# Nanobody mutations at the surface of a CxxH/CxxC protein

The surface covered by the binder comprised a strand, one face of a helix with several acidic side chains, and neighbouring loops, one of which presented histidine, tryptophan and cysteine in succession. It belonged to a CxxH/CxxC protein of the BA_5709 family from Thermoactinomycetaceae, and the binder was a nanobody (VHH) of 122 residues. All structures and binding effects were computed with a model, and none was measured.

Target sequence: MAGTDQIYIKWYACDEHVEVVLDQLVDEVEIAPDLNPCEPDEAKTATCHWCGGTPAYRLSAHPSNP

Starting nanobody: QVQLVETGGGLVQAGGSLRLSCAASGNISKIYLMGWYRQAPGKQRELVAAISSRGRTDYADSVQGRFTISRDNAKNAVYLQMNSLTPEDTAVYFCNAKENPYGYDGNPIQYWGQGTQVTVSS

This is the structural model for those sequences.
């Protein structure tokens, strides 16, 4: 099946910086991403895209899906 | 690669001001965020201020209203104006730059300067 395997946007953000990370992602891919709570296992290795702190949210998007 | 060079640290009396500068060179076209972190003895490195490539800024609560981050795109530099300094601001200050990994899946690629000491005496 054809897909978007070379680009699948997955960024993380803490409570404090979710808005600035959302703005940055929209600027990069020009679509509104999905916003979901970060799973506990994800929070062990992922870092906030802005500050590097513990994330609370995952932002995801497929750039070819406007 | 990206290289970051900090200048402007030093010793200053409480209530004084300092201006830190960070010049970026190398393959800088993909940098989306630059900022300043600091690390005091016995403490973890903390974000002080950051500015995005589009000019959005954010500050730690402890420096809000006293510090101002700014960017000069022509010089590929960021600045931290630090006013009303207190001994609690004593730390090594590091310039940081972030770019997205290939495929935008994962943590950002980070670049760090060597650090510049700021010491605020009472």
């Amino acid at each position: 099946m054809a897909g978007t395997d070379q680009i699948y946007i997955k960024w993380y953000a803490c409570d404090e910086h979710v808005e600035v990370v959302l703005d940055q992602l929209v600027d990069e891919v020009e679509i509104a991403p999905d916003l979901n709570p970060c799973e506990p296992d994800e929070a062990k290795t992922a870092t906030c895209h802005w500050c590097g702190g513990t994330p609370a949210y995952r932002l995801s998007a497929h750039p070819s899906n406007p | 690669q990206v290289q970051l060079v900090e200048t402007g640290g030093g010793l200053v009396q409480a209530g004084g001001s300092l201006r830190l500068s960070c010049a970026a060179s190398g393959n800088i076209s993909k940098i989306y965020l630059m900022g300043w972190y600091r690390q005091a003895p016995g403490k973890q490195r903390e974000l002080v201020a950051a500015i995005s490539s589009r000019g959005r800024t954010d500050y730690a609560d402890s420096v809000q209203g006293r510090f101002t981050i700014s960017r000069d795109n022509a010089k590929n530099a960021v600045y931290l104006q630090m006013n009303s300094l207190t001994p609690e601001d004593t730390a090594v200050y590091f310039c940081n730059a972030k770019e997205n990994p290939y495929g935008y899946d994962g943590n950002p690629i980070q670049y760090w300067g060597q650090g510049t000491q700021v010491t605020v005496s009472s």

Residues are numbered sequentially along each chain, not by an antibody scheme. In the starting model, binder Y32, N100 and P108 surrounded target H49, while binder L33, A50, S52 and D58 lay against target W50. Of the nanobody's three variable loops, CDR2 reached the acidic helix through R54 and R56, and CDR3 met the strand through Y104 and D105. Each step was made on the best design so far and compared with it.

## CDR3 and CDR2 at the target strand and loops

Step 1 combined N100L and D105P in CDR3, and the predicted effect was negative. Binder N100 had formed a hydrogen bond to target H49, and binder D105 a salt bridge with target K10. Neither new side chain could supply those polar interactions, and proline also restricts the backbone. The variant could not be placed reliably, so these explanations remained inferences, and it was dropped.

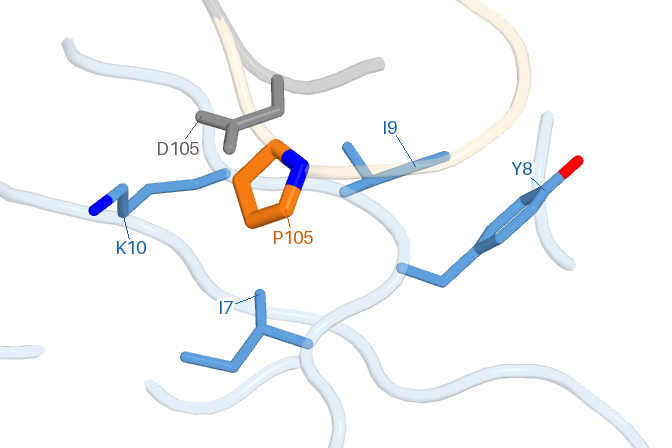
D105P beside target I7, Y8, I9 and K10, with the old side chain in gray, the new one in orange and target residues in blue. In every panel, a dashed line is a polar contact in that particular model; a bond that most other predictions lack is treated as absent in the text.

Step 2, S52T with D58G in CDR2, was predicted to be neutral. Threonine preserved the packing against target W50. Glycine gave up a hydrogen bond to target H17 and most of the contact with W50, but also removed a negative charge near target E16. These effects may have cancelled, and the pair was not retained.

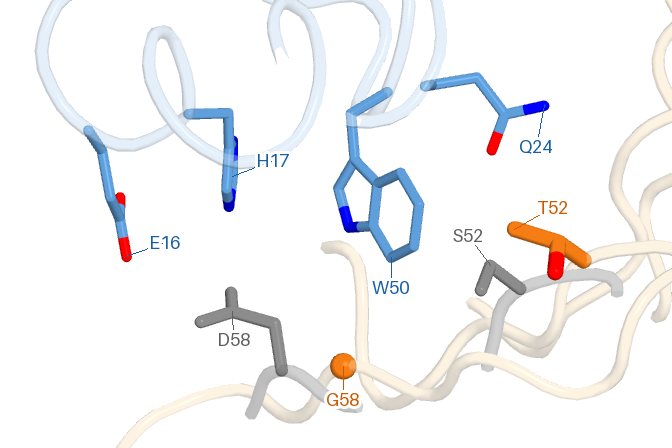
D58G and S52T with target E16, H17, Q24 and W50.

In step 3, K98L in CDR3 was predicted to diminish binding. The lysine had only grazed target H49 and W50, yet the leucine variant had no dependable pose and was set aside. Such marginal contacts did not explain the loss.

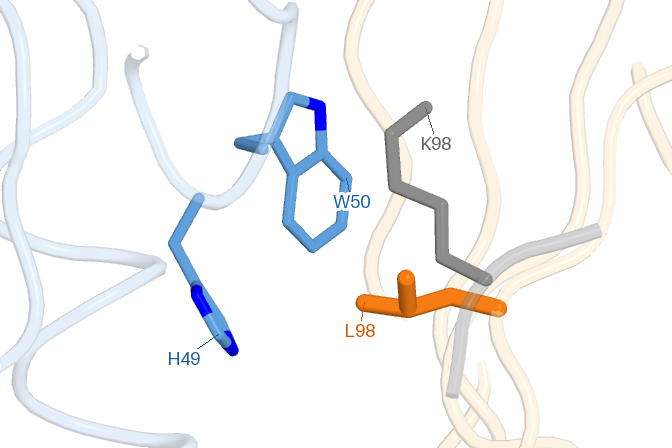
K98L laid onto the earlier design's pose, near target H49 and W50.

## CDR1 and the surroundings of target H49

Step 4 introduced K30R in CDR1 and Y102V in CDR3, giving a predicted gain. Neither position made steady contact with the target before or after, and binder D105 ceased to pack against target K10. The contacts thus offered no explanation, although an indirect effect on loop shape was possible. Both mutations were carried forward.

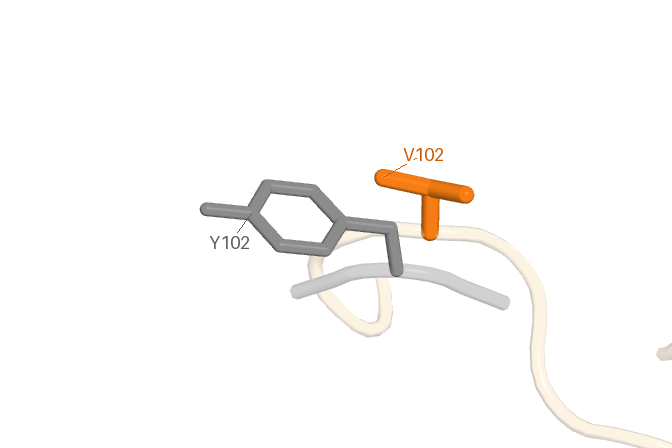
Y102V, with no target residue close enough to be drawn.

For step 5, I51L in CDR2 was paired with N100L, and the predicted loss was large. Binder I51 had made only glancing contact with target W50, while leucine at position 100 again removed the group that bonded to target H49. No reliable complex emerged to show how the loss was divided, and the pair was discarded.

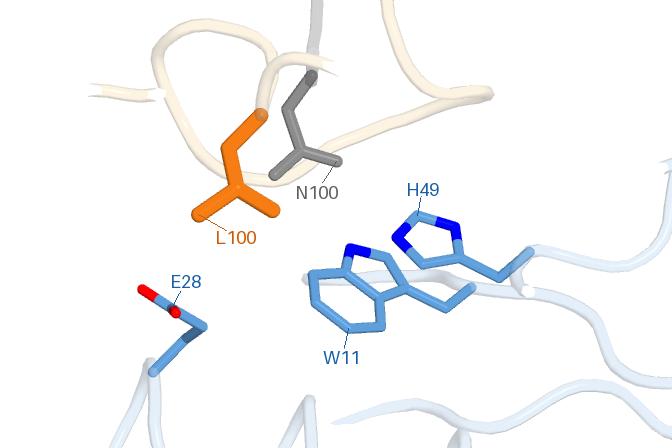
N100L with target W11, E28 and H49.

Step 6 placed glutamates in CDR1 and CDR2, Y32E and A50E, and was predicted to be strongly deleterious. Binder Y32 had rested on target H49 and hydrogen-bonded to both its side chain and its backbone, while the small binder A50 lay against target W50. The pose became uncertain, plausibly because a ring was lost, charge was forced against tryptophan, or the nearby acidic helix repelled the carboxylates. Neither mutation was kept.

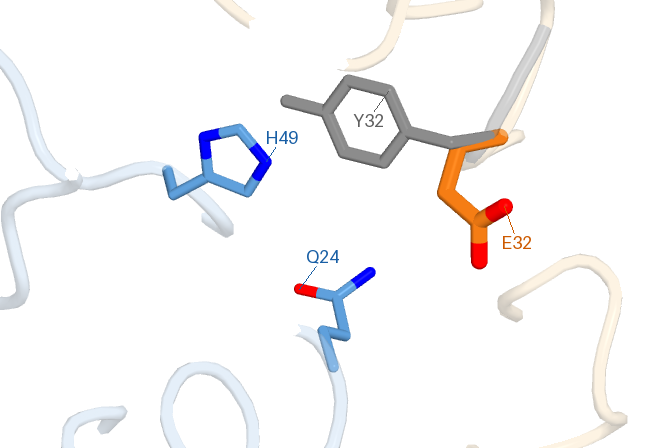
Y32E superimposed on the earlier design's pose, with target Q24 and H49.

L33R in CDR1 and N107V in CDR3, tested in step 7, were predicted to diminish binding sharply. Binder L33 had given target W50 a nonpolar neighbour, and binder N107 had lain along target A46 and T47, with hydrogen bonds to T45 and T47. The rejected variant lacked a trustworthy pose. Either a charge at the nonpolar contact or the loss of the amide could have been responsible.

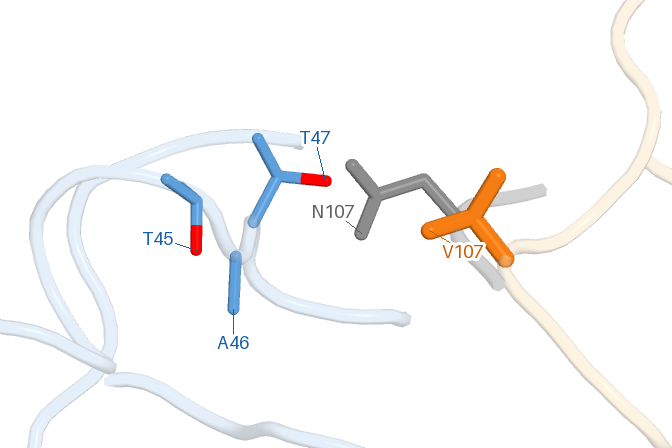
N107V beside target T45, A46 and T47.

Step 8 tested N100L alone, with a negative predicted effect. The leucine settled against target W11, and the hydrogen bond to target H49 disappeared. Binder Y32 also lost its packing and side-chain bond with H49, and binder Y104 its packing with W11. New contacts to target K10 and Q24 apparently did not compensate. The asparagine, which may have helped to organize its aromatic neighbours, was retained. The larger loss in step 5 suggested that I51L had added a cost there.

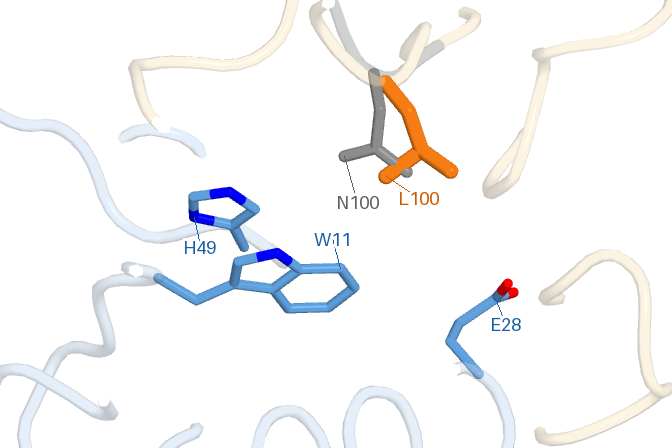
The single mutation N100L among target W11, E28 and H49.

## The surroundings of target W50

Step 9 changed adjacent CDR2 residues, T57W and D58S, and was predicted to boost binding. Binder S58 still lay against target W50 and now hydrogen-bonded to it, replacing the aspartate's bond to target H17. Binder W57 only brushed target V20 and W50. Nearby, binder S52 gained a hydrogen bond to target Q24, and binder R56 came to rest on W50. A closer fit around the target tryptophan was a plausible cause, though neither mutation was isolated. This became the best design so far.

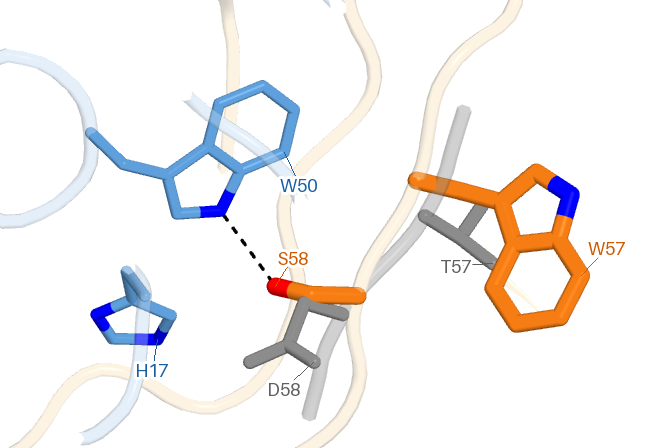
D58S and T57W with target H17 and W50.

In step 10, L33Y and S58T produced a large predicted loss and were not adopted. Both binder positions had bordered target W50, and both side chains grew, by an aromatic ring in one case and a methyl group in the other. Crowding was possible, but the complex was modelled too uncertainly to show it.

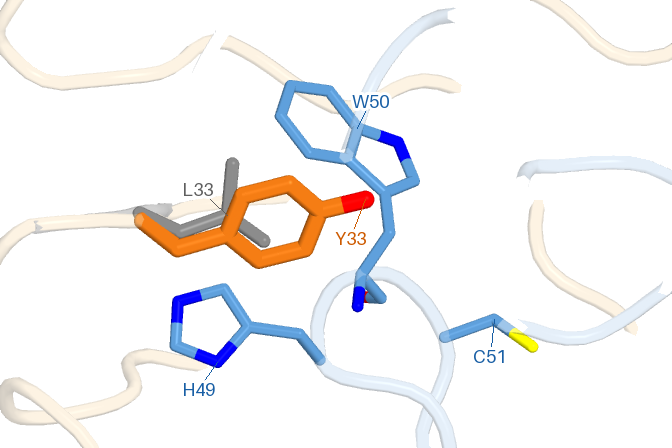
L33Y laid onto the earlier design's pose, beside target H49, W50 and C51.

Step 11 paired Y32F with A50V, and the predicted effect was strongly negative. Binder F32 still lay against target H49 but, lacking the hydroxyl, made neither hydrogen bond. Binder V50 stayed against target W50. Among other rearrangements, binder K98 lost a hydrogen bond to the W50 backbone that was present in the best design so far. The missing hydroxyl, the added bulk or both may have mattered, and the pair was dropped.

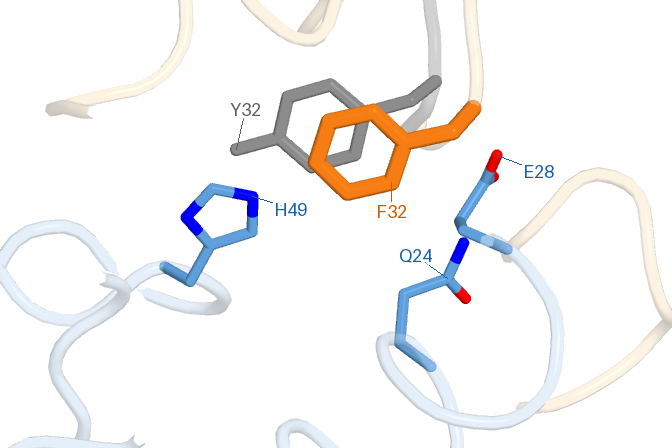
Y32F with target Q24, E28 and H49.

## CDR3 contacts near target W11 and T47

Step 12 combined L33T in CDR1 with Y104V in CDR3 and was predicted to be highly deleterious. Binder Y104 had covered target I9, W11 and E28 and hydrogen-bonded to E28. Valine probably could not span that patch, and threonine offered target W50 less nonpolar surface than leucine. The variant had no well-defined placement and was abandoned.

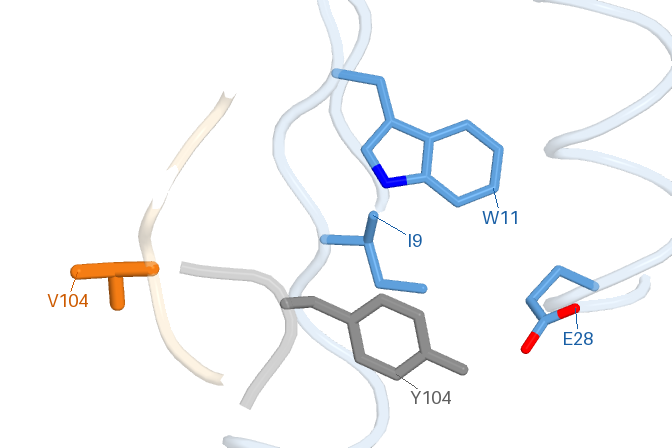
Y104V superimposed on the earlier design's pose, with target I9, W11 and E28.

Y32G and N107Y followed in step 13, with a large predicted loss. Glycine removed the ring and hydroxyl that had engaged target H49, while tyrosine replaced a compact amide suited to the backbone of target T45 and T47. Two hydrogen-bonding sites were probably disrupted together, although no credible pose was available to confirm it. The best design so far stood.

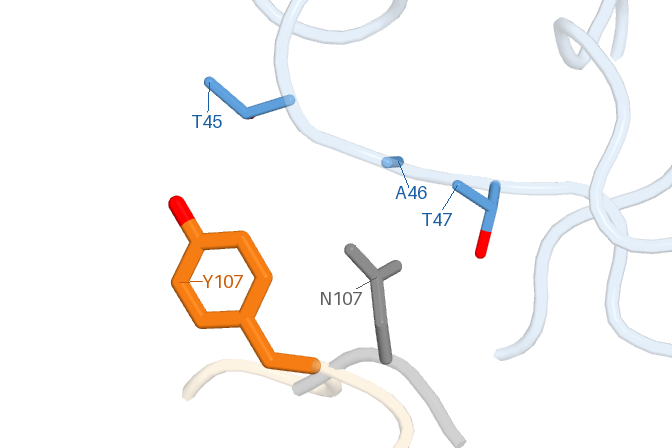
N107Y beside target T45, A46 and T47.

Step 14 joined the reversion S58D to Y104H and was predicted to diminish binding greatly. Binder D58 regained its bond to target H17 but lost the one to target W50 and again lay near the like charge of target E16. Binder H104 touched target I9 without the tyrosine's contacts to W11 and E28, suggesting that the smaller ring covered too little. Binder K98 also lost its bond to the target backbone. Both mutations were discarded, their separate costs unknown.

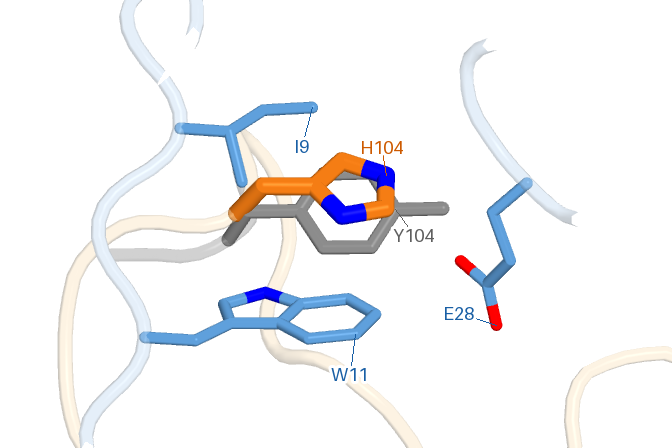
Y104H with target I9, W11 and E28.

## CDR2 and the acidic helix

Step 15, S52G in CDR2 with Q110N in CDR3, gave a predicted loss. Glycine removed the hydrogen bond to target Q24 and nearly all contact with target W50, and binder K98 lost its bond to the W50 backbone. Binder position 110 had no steady contact in either form, making S52G the likelier but unproven cause. The pair was not kept.

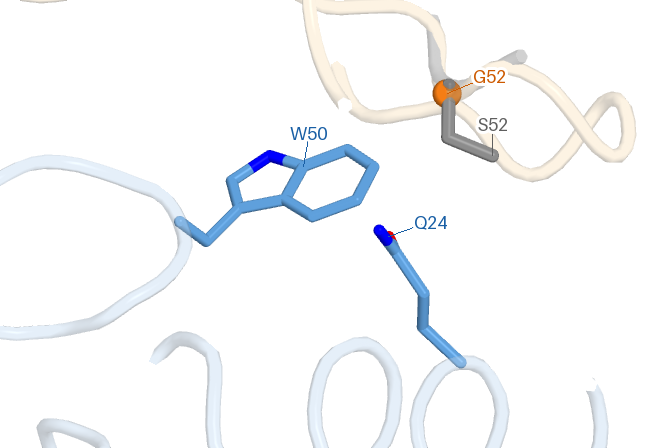
S52G near target Q24 and W50.

In step 16, S52D alone was predicted to be beneficial. Like serine, the aspartate bonded to target Q24 and lay against target W50. Binder R54 exchanged a hydrogen bond to the backbone of target D27 for a salt bridge with that residue, and binder R56 shifted its packing from W50 to target V20. The carboxylate may have helped orient these arginines toward the helix, outweighing the approach of binder D61 to the similarly charged target E16. The mutation was carried forward.

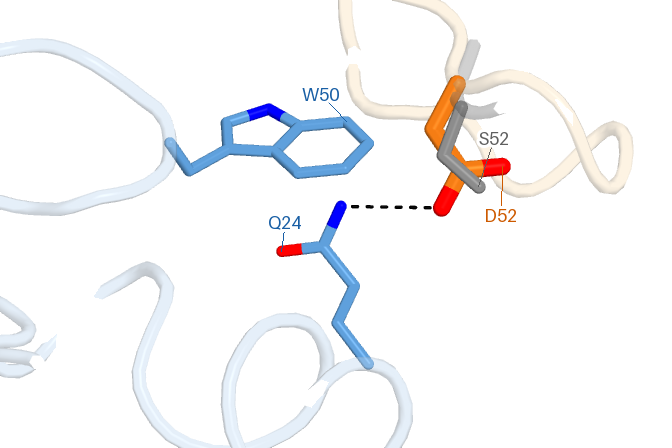
S52D near target Q24 and W50.

Step 17 introduced Y32R and S58Y, for which the predicted effect was strongly negative. Binder R32 formed a salt bridge with target E28 but left target H49. Binder Y58 lay against target H17 and W50 without the serine's hydrogen bond, and the nanobody shifted on the target. The new contacts apparently could not replace the old arrangement, and the variant was rejected.

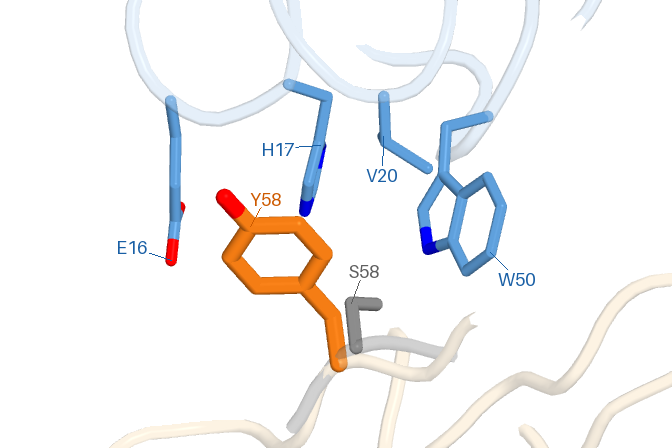
S58Y with target E16, H17, V20 and W50.

## The interface as a whole

The best design overall came from step 16. It carried K30R, S52D, T57W, D58S and Y102V, with a large predicted gain over the start and a confidently modelled interface.

Final nanobody: QVQLVETGGGLVQAGGSLRLSCAASGNISRIYLMGWYRQAPGKQRELVAAIDSRGRWSYADSVQGRFTISRDNAKNAVYLQMNSLTPEDTAVYFCNAKENPVGYDGNPIQYWGQGTQVTVSS

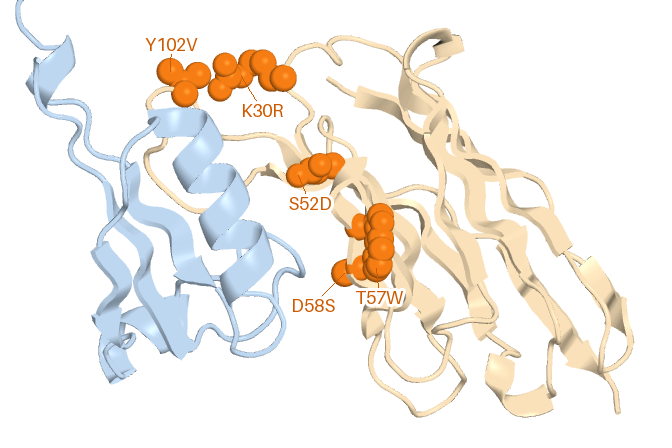
The final complex, with the target in pale blue, the binder in pale orange and side chains that differ from the start as orange spheres.

The predictions favored a binder fitted closely around target H49 and W50. H49 was best served by the ring and hydroxyl of binder Y32, with binder P108 alongside. W50 suited leucine at binder position 33, alanine at 50, and compact hydrogen-bonding residues at 52 and 58, with aspartate preferred to serine at 52. Binder K98 bonded to the W50 backbone, and both it and binder N100 were preferred to leucine. Framework residues Y37 and L47 met target C51 but were never varied.

Around this centre, the favored design had tyrosine at binder position 104 to span target I9, W11 and E28, asparagine at 107 to bond with target T45 and T47, and arginines at 54 and 56 to pair with target D27. The predictions argued against trading the hydrogen-bonding side chains at 32, 98, 100, 104 and 107 for nonpolar ones, or adding bulk or charge at binder positions 33 and 50. Most of those preferences rested on paired mutations, and only those at binder positions 52, 98 and 100 were supported by single substitutions.